The starting design is an 87-residue minibinder that lays two helices, and the loop between them, against its target, a PemK/MazF family toxin of a type II toxin-antitoxin system from Actinomycetes.

Starting design: GDADAPEYAAAELEEVFEVMARLLKSKDFTDEELEYLLKFFKLQALNEVFRYAEDPEAREYLIKYAKKLYKKLKKAIKKYKKRKKKS

Target: MGSQGHRGDGPLPVNRPGRLVGVPRRGRRVGQGRGARCRHVGRAGLRVTVRIEPWQVWRVDLEPVAGREQGKARPAVVVSSAFHLRLVRGELLSVLPLTSVERRGWLHRVEISLPGHKTGWAITEQVRTLSAARLVGTEPVGKLDDDQLAAVRSVLARMLDV

Modelled complex:
Amino acid sequence: MGSQGHRGDGPLPVNRPGRLVGVPRRGRRVGQGRGARCRHVGRAGLRVTVRIEPWQVWRVDLEPVAGREQGKARPAVVVSSAFHLRLVRGELLSVLPLTSVERRGWLHRVEISLPGHKTGWAITEQVRTLSAARLVGTEPVGKLDDDQLAAVRSVLARMLDV
Amino acid sequence: GDADAPEYAAAELEEVFEVMARLLKSKDFTDEELEYLLKFFKLQALNEVFRYAEDPEAREYLIKYAKKLYKKLKKAIKKYKKRKKKS
């Protein structure tokens, strides 16, 4: 279960994401970047608290209008920063859907392998921003390891470097 | 494709707006955080519009819809600030 937090790699960042109230402070703080707790309605209609963190993979209802069939949920990678997640209490997420379709040679598709799950590829050009109410279940499928998240981050940076 | 009607993109933007409006009623924000919310909404609206780069009618529809929601978000922020002054 070794989820390793990233160091803030940007040179001299000011007003860093992941800081709430009391920004701007310099330096890393313990707990910075951990994500947010979000109240979610479980199967029995009971409210439960789930923890949403960057780089987790969740099953998400990606239908244009939220569907009621759980089998239509698709895996997606949370790419919201910890700052964003805390600011919105984990209620608003930006995600990249995963596809099971391999496209060899497509540099913008990032392979994601999670223990016990089929290989998928993050569709980095199809970011969606949606309510956490679309999350299925109360636990993530998994979390990207450091190599996978670095690969996703690298592709996004190149695609968005305008 | 055919399943990518701009009305679906508009509905997703409205979902984003509704979450933000609810949060403005239920937690505290600094002025910088309020500015972040406005900028983030604009970026999401641009992202949706960009998906229809080859469809001018869809883009025009989405731009109009997004501008309406942006005005509503600014009003919600104004109401938030008014409530903060009373407390």
């Amino acid at each position: 279960m070794g989820s390793q937090g990233h160091r803030g790699d940007g040179p001299l960042p000011v007003n860093r994401p992941g800081r709430l109230v009391g920004v701007p402070r310099r330096g890393r703080r313990v707990g910075q970047g951990r994500g947010a707790r979000c109240r979610h309605v479980g199967r029995a209609g009971l409210r439960v608290t789930v923890r949403i963190e960057p780089w987790q993979v969740w099953r998400v209802d990606l239908e244009p209008v939220a569907g009621r069939e759980q089998g239509k949920a698709r895996p997606a990678v949370v790419v919201s920063s910890a700052f964003h997640l805390r600011l919105v209490r984990g209620e608003l997420l930006s995600v990249l859907p995963l596809t099971s379709v391999e496209r060899r040679g497509w540099l913008h598709r990032v392979e994601i392998s999670l223990p016990g799950h089929k290989t998928g590829w993050a569709i980095t050009e199809q970011v969606r921003t949606l309510s956490a109410a679309r999350l299925v279940g109360t636990e993530p499928v998994g979390k990207l390891d450091d190599d996978q998240l670095a690969a996703v981050r690298s592709v996004l940076a190149r695609m968005l470097d305008v | 494709g055919d399943a990518d009607a701009p009305e679906y993109a508009a509905a997703e933007l409205e979902e984003v707006f509704e979450v933000m409006a609810r949060l403005l009623k239920s937690k505290d924000f600094t002025d910088e955080e309020l500015e972040y919310l406005l900028k983030f909404f604009k970026l999401q609206a641009l992202n949706e519009v960009f998906r229809y780069a080859e469809d001018p009618e869809a883009r025009e529809y989405l731009i109009k819809y997004a501008k309406k929601l942006y005005k509503k978000l600014k009003k919600a922020i104004k109401k938030y600030k008014k409530r903060k002054k009373k407390s």

At the centre, binder V16, V19, M20 and F40 gather around target L92. To one side, binder F29, E33 and Y36 rest against target L87. Along helix 1, binder E12, E15 and R22 form salt bridges with target R128, R134 and E91, respectively. All structures and outcomes here come from computation, not from experiment. Each candidate carries one mutation of the incumbent, the best design so far.

Q: What happens when E33F puts an aromatic ring on helix 2?

A: Computed binding goes down sharply. Binder E33 lies against target L87, and with phenylalanine there is no reliable model of the complex. A ring might seem a natural partner for leucine, so that contact alone does not explain the loss.

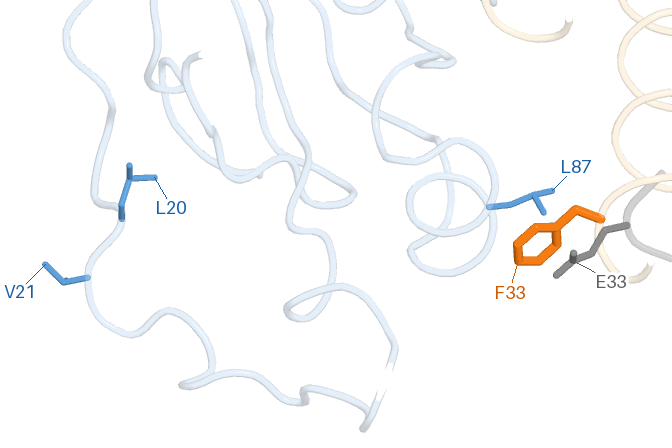
E33F near target L20, V21 and L87, with the old side chain gray, the new one orange and target residues blue. The close-ups each come from a single predicted structure, whose polar contacts are dashed; only those that persist from model to model count as bonds in the text.

Q: How does the charge reversal R51D, on helix 2, fare?

A: It is predicted to bind worse. Binder R51 sits near the like charge of target R128, but aspartate finds no lasting partner in its place. The binder shifts and its L23 leaves target R89, which may outweigh any relief from repulsion.

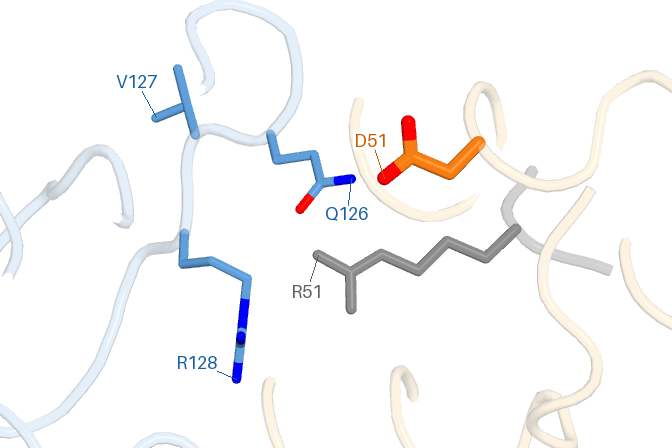
R51D with target Q126, V127 and R128.

Q: And E33I, a branched aliphatic side chain?

A: The modelled interface deteriorates badly. Where glutamate touches target L87, isoleucine leaves the binder's whole placement uncertain. The trouble is therefore not peculiar to aromatic rings.

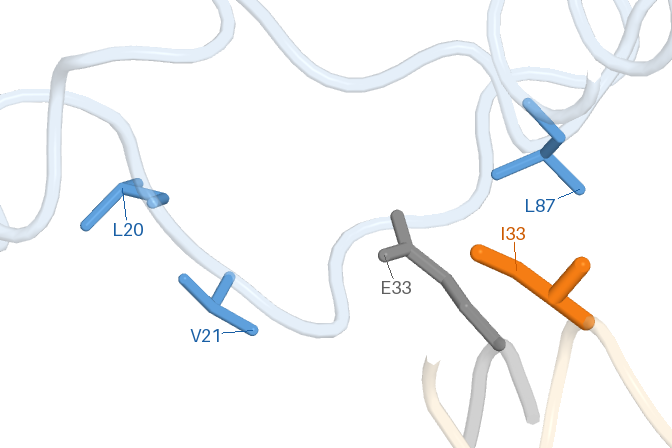
E33I beside target L20, V21 and L87.

Q: What does E32R do, one position earlier on helix 2?

A: Computed binding hardly moves, and the starting design remains the incumbent. Neither side chain keeps in contact with the target, which probably explains the tolerance, even though binder F40 slips off target L92.

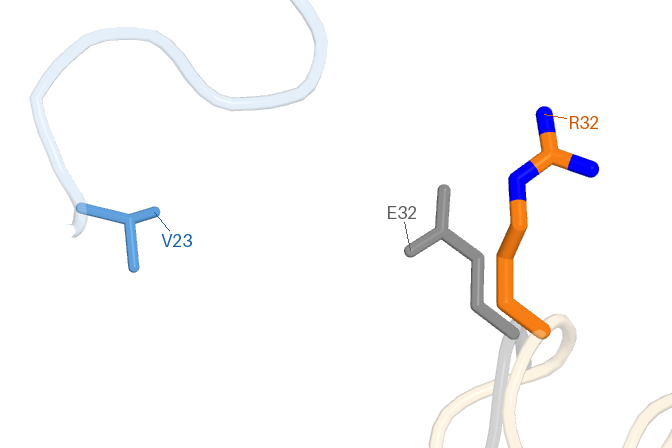
E32R with target V23.

Q: Suppose L23V shortens a side chain on helix 1?

A: This candidate is about level by the score and is not kept. Leucine touches target V88 and R89, while valine touches V88 and E91. Binder L37 gains contact with target L87 as binder Y36 loses its hydrogen bond to target H84, so the changes may cancel.

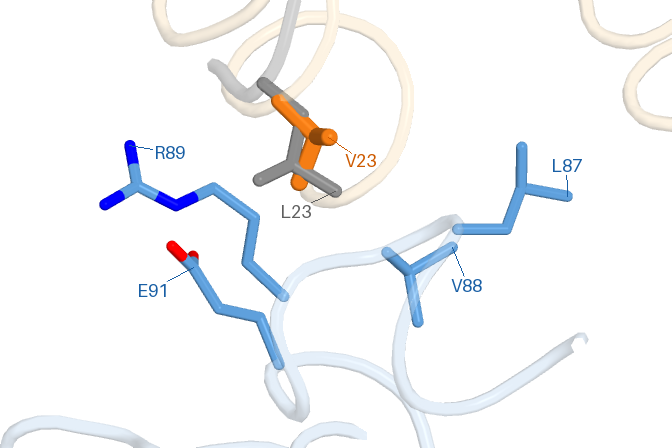
L23V among target L87, V88, R89 and E91.

Q: How does the flexible side chain of E33M do?

A: It is predicted to bind far worse. Again, a binder with E33 seated against target L87 gives way to one with no dependable placement. Three different hydrophobic shapes share this fate, suggesting that glutamate's charge or polarity matters.

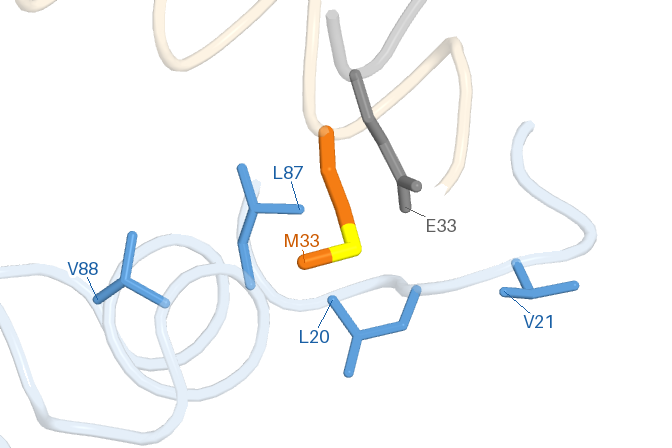
E33M laid onto the earlier design's pose, with target L20, V21, L87 and V88.

Q: What follows when E12R reverses a charge on helix 1?

A: Computed binding goes up, and this candidate becomes the incumbent. The salt bridge to target R128 is replaced by arginine packing against arginine, and binder L23 loses contact with target R89. Arginines have long stems and flat ends that can lie together, so packing may compensate for the like charges.

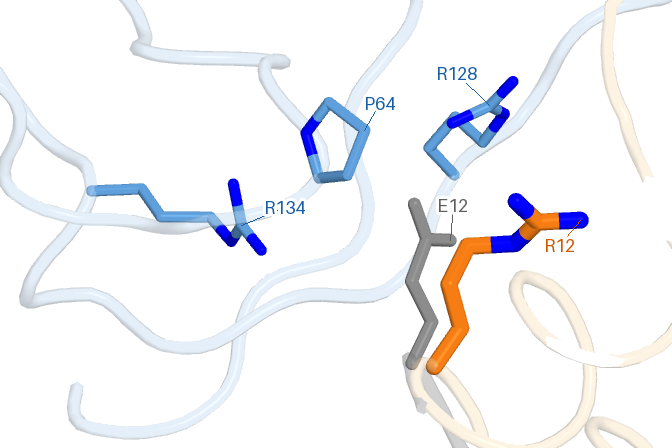
E12R with target P64, R128 and R134.

Q: What if V16G removes a side chain from helix 1?

A: Predicted binding is about the same, so valine stays. It nestles against target L92 and T129, whereas glycine only grazes L92. Binder E15 and V19 also let go of target S131, while binder L23 regains target R89. The contacts do not explain why these losses cost so little.

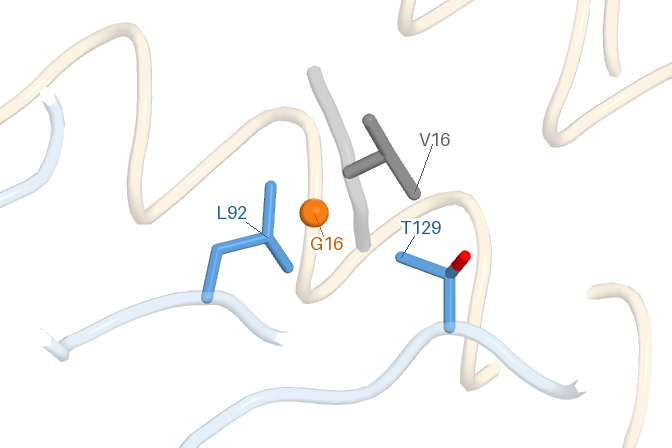
V16G beside target L92 and T129.

Q: How does Y8R, early in helix 1, compare?

A: It is inferior by the score. Tyrosine rests on target P64, but arginine merely brushes target E63, P64 and A66, forming no salt bridge. Looser contact with this loop may contribute, as may the parting of binder F40 from target L92.

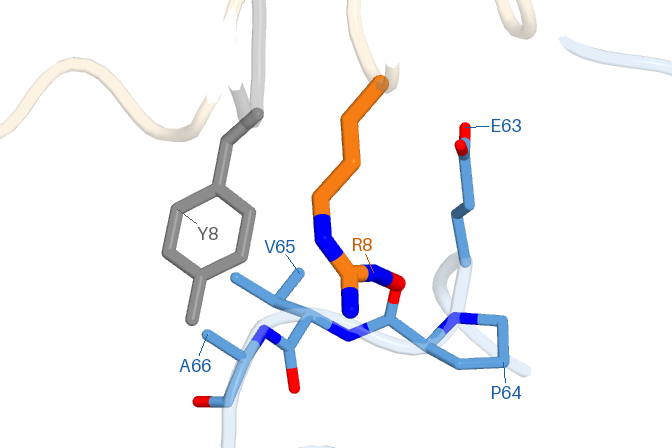
Y8R by target E63, P64, V65 and A66.

Q: What comes of enlarging a helix 1 side chain with L23F?

A: The mutation is expected to reduce affinity greatly. Leucine fits against target V88, while phenylalanine yields no trustworthy bound arrangement. Since the smaller valine is tolerated, the ring is plausibly too bulky for the site.

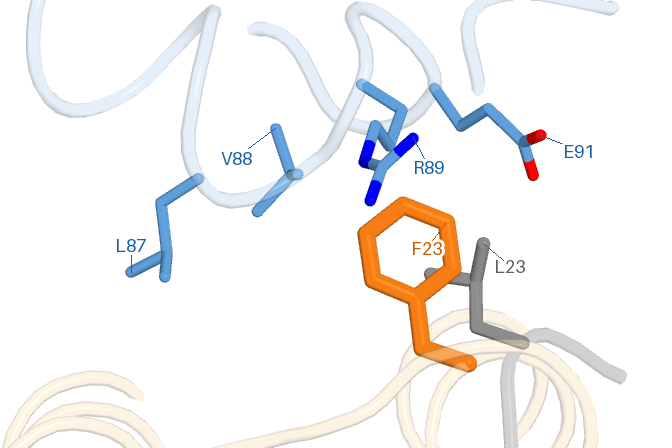
L23F among target L87, V88, R89 and E91.

Q: What about Y8I, which trades a ring for a branched chain?

A: Computed binding goes down. Both tyrosine and isoleucine lie against target P64, so the contacts offer no clear reason. Hydrophobic character alone seems insufficient here.

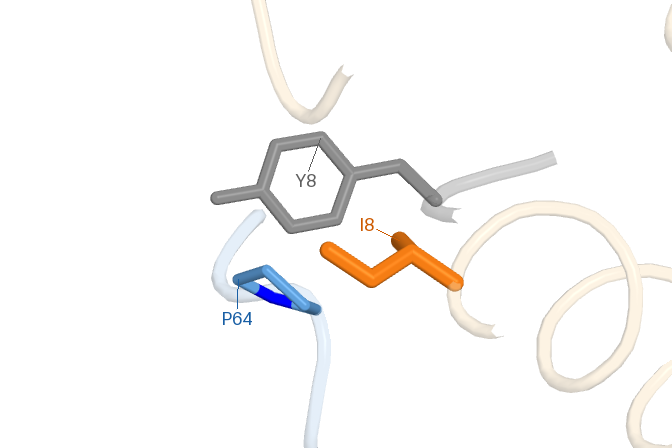
Y8I beside target P64.

Q: Where does N47R, a longer and charged side chain on helix 2, lead?

A: The modelled interface improves, and N47R joins E12R in the incumbent. Asparagine scarcely reaches target V127. With the binder settling a little differently, arginine packs against V127 and hydrogen-bonds to target T129. Its length probably lets one side chain supply both nonpolar contact and a hydrogen bond donor.

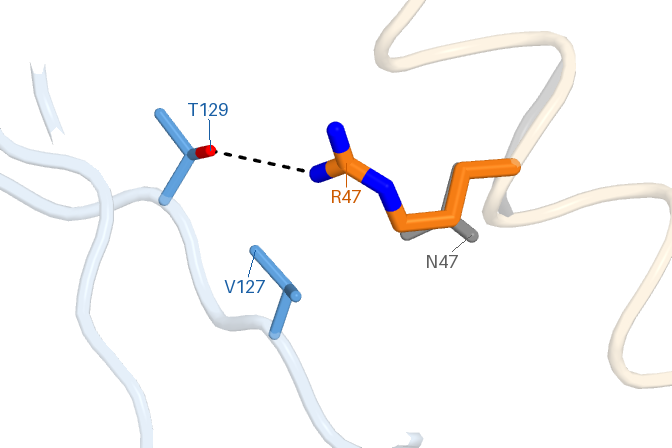
N47R with target V127 and T129.

Q: On this incumbent, what does the small, polar side chain of Y8N do?

A: Predicted binding holds steady, and tyrosine is retained. Asparagine keeps the contact with target P64, the pose moves, and binder L23 picks up target E91. A ring thus appears dispensable here, although the change of incumbent clouds comparison with Y8R and Y8I.

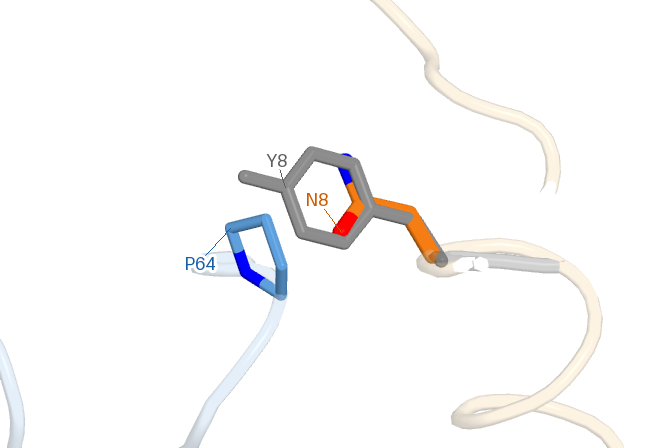
Y8N beside target P64.

Q: How does L23F behave with N47R in place?

A: It is again far inferior by the score. Replacing the leucine that meets target V88 leaves no credible docking, consistent with a size limit that the new arginine does not relieve.

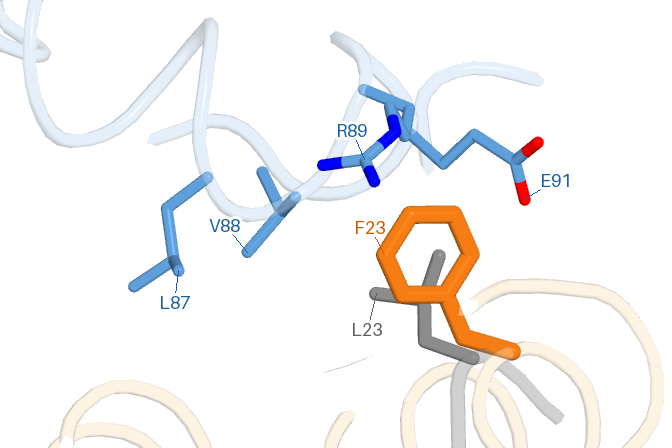
L23F with target L87, V88, R89 and E91.

Q: What happens when R22K exchanges one basic residue for another on helix 1?

A: The modelled interface fares much the same, and the incumbent stands. Lysine preserves arginine's salt bridge to target E91, so either positive group seems to serve.

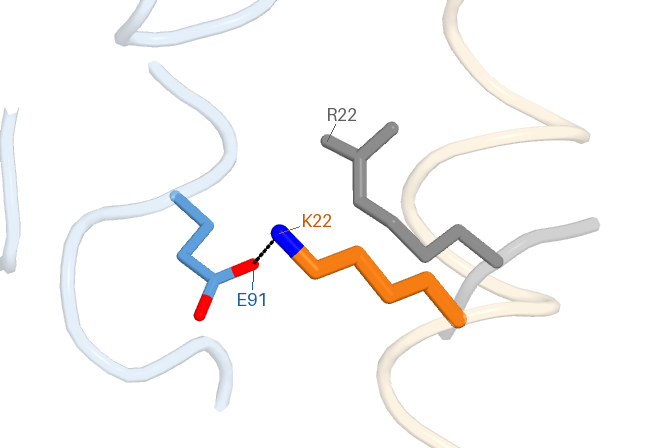
R22K with target E91.

Q: And if L23A trims the leucine to a methyl group?

A: Computed binding falls steeply. Alanine still touches target V88, but the binder repositions, bringing its L37 against target L87. A methyl group probably fills too little of the space that leucine or valine occupies.

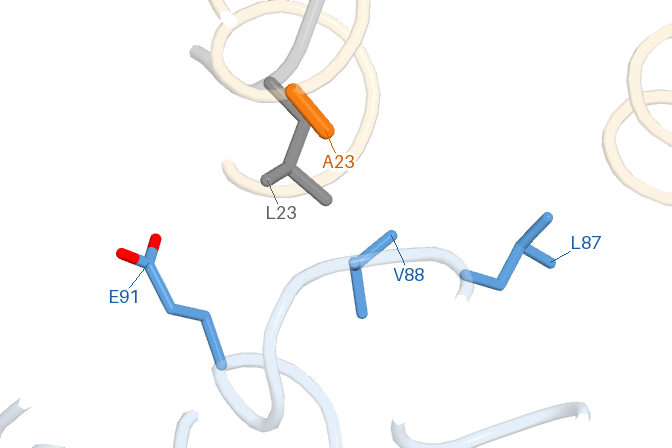
L23A near target L87, V88 and E91.

Q: What is the effect of Q44Y on helix 2?

A: It is expected to reduce affinity. Glutamine touches and hydrogen-bonds to target T129, and tyrosine does both too, bonding to the backbone. However, the pose changes and binder F40 comes away from target L92, so accommodating the ring may disturb neighbouring packing.

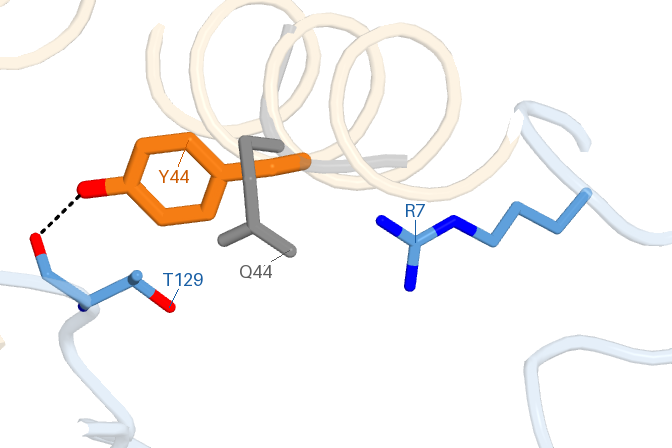
Q44Y with target R7 and T129, the old binder laid onto the new pose.

Q: How does L23Q, polar but near leucine in size, compare?

A: It is predicted to bind worse. Glutamine keeps contact with target V88, adds a hydrogen bond to its backbone and reaches target E91, but the binder shifts. Binder D28, F29 and E33 now engage target R89, while binder K27 loses target L87 and R89, and F29 also leaves L87. The new polar contacts apparently do not repay this rearrangement.

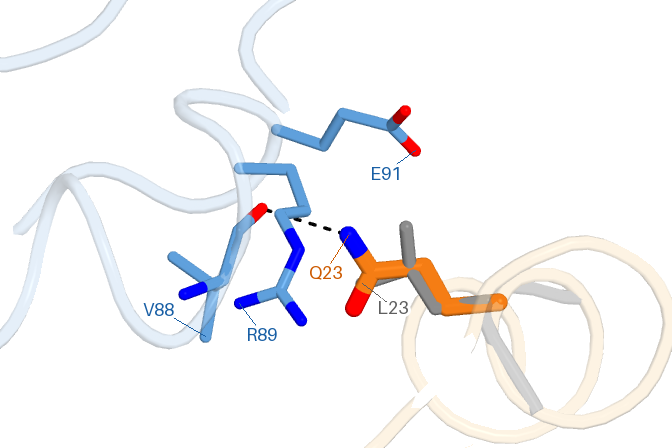
L23Q with target V88, R89 and E91, the old binder laid onto the new pose.

The best design overall carries E12R and N47R. It is predicted to bind far better than the starting design, and its interface is modelled with confidence.

Final design: GDADAPEYAAARLEEVFEVMARLLKSKDFTDEELEYLLKFFKLQALREVFRYAEDPEAREYLIKYAKKLYKKLKKAIKKYKKRKKKS

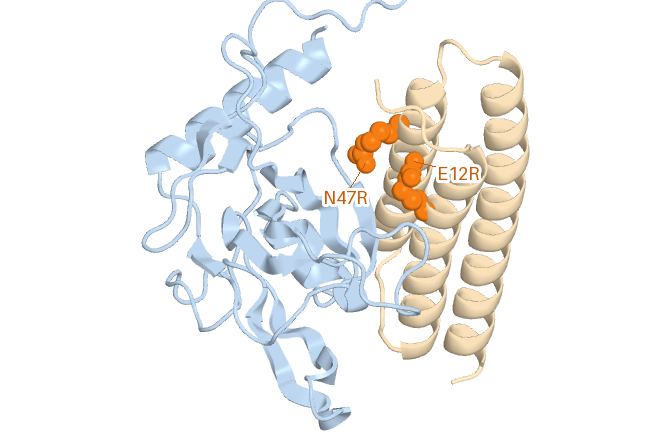
The whole final complex, with the target pale blue, the binder pale orange and the side chains from E12R and N47R as orange spheres.

What, then, does this target want from a binder? The predictions favor arginine at binder positions 12 and 47, where its long side chain packs along target V127 and R128 and, from position 47, hydrogen-bonds to target T129. They favor a medium aliphatic side chain, leucine or valine, at position 23 against target V88. They also favor keeping binder E33, Q44 and R51, and accept either arginine or lysine at position 22 opposite target E91. At position 8, tyrosine or asparagine suits target P64, while arginine and isoleucine fall short of tyrosine.

The modelled interface also rests on hydrophobic cover of target L92 and L87 by binder V19, M20, F29, Y36 and F40, though no candidate tests these directly, and nearby binder V16 tolerates glycine. The predictions argue against hydrophobic replacements at 33, an aromatic, tiny or polar residue at 23, and tyrosine at 44. They also argue against choosing by charge alone: near target R128, arginine is superior by the score to the acidic alternative at both binder positions 12 and 51.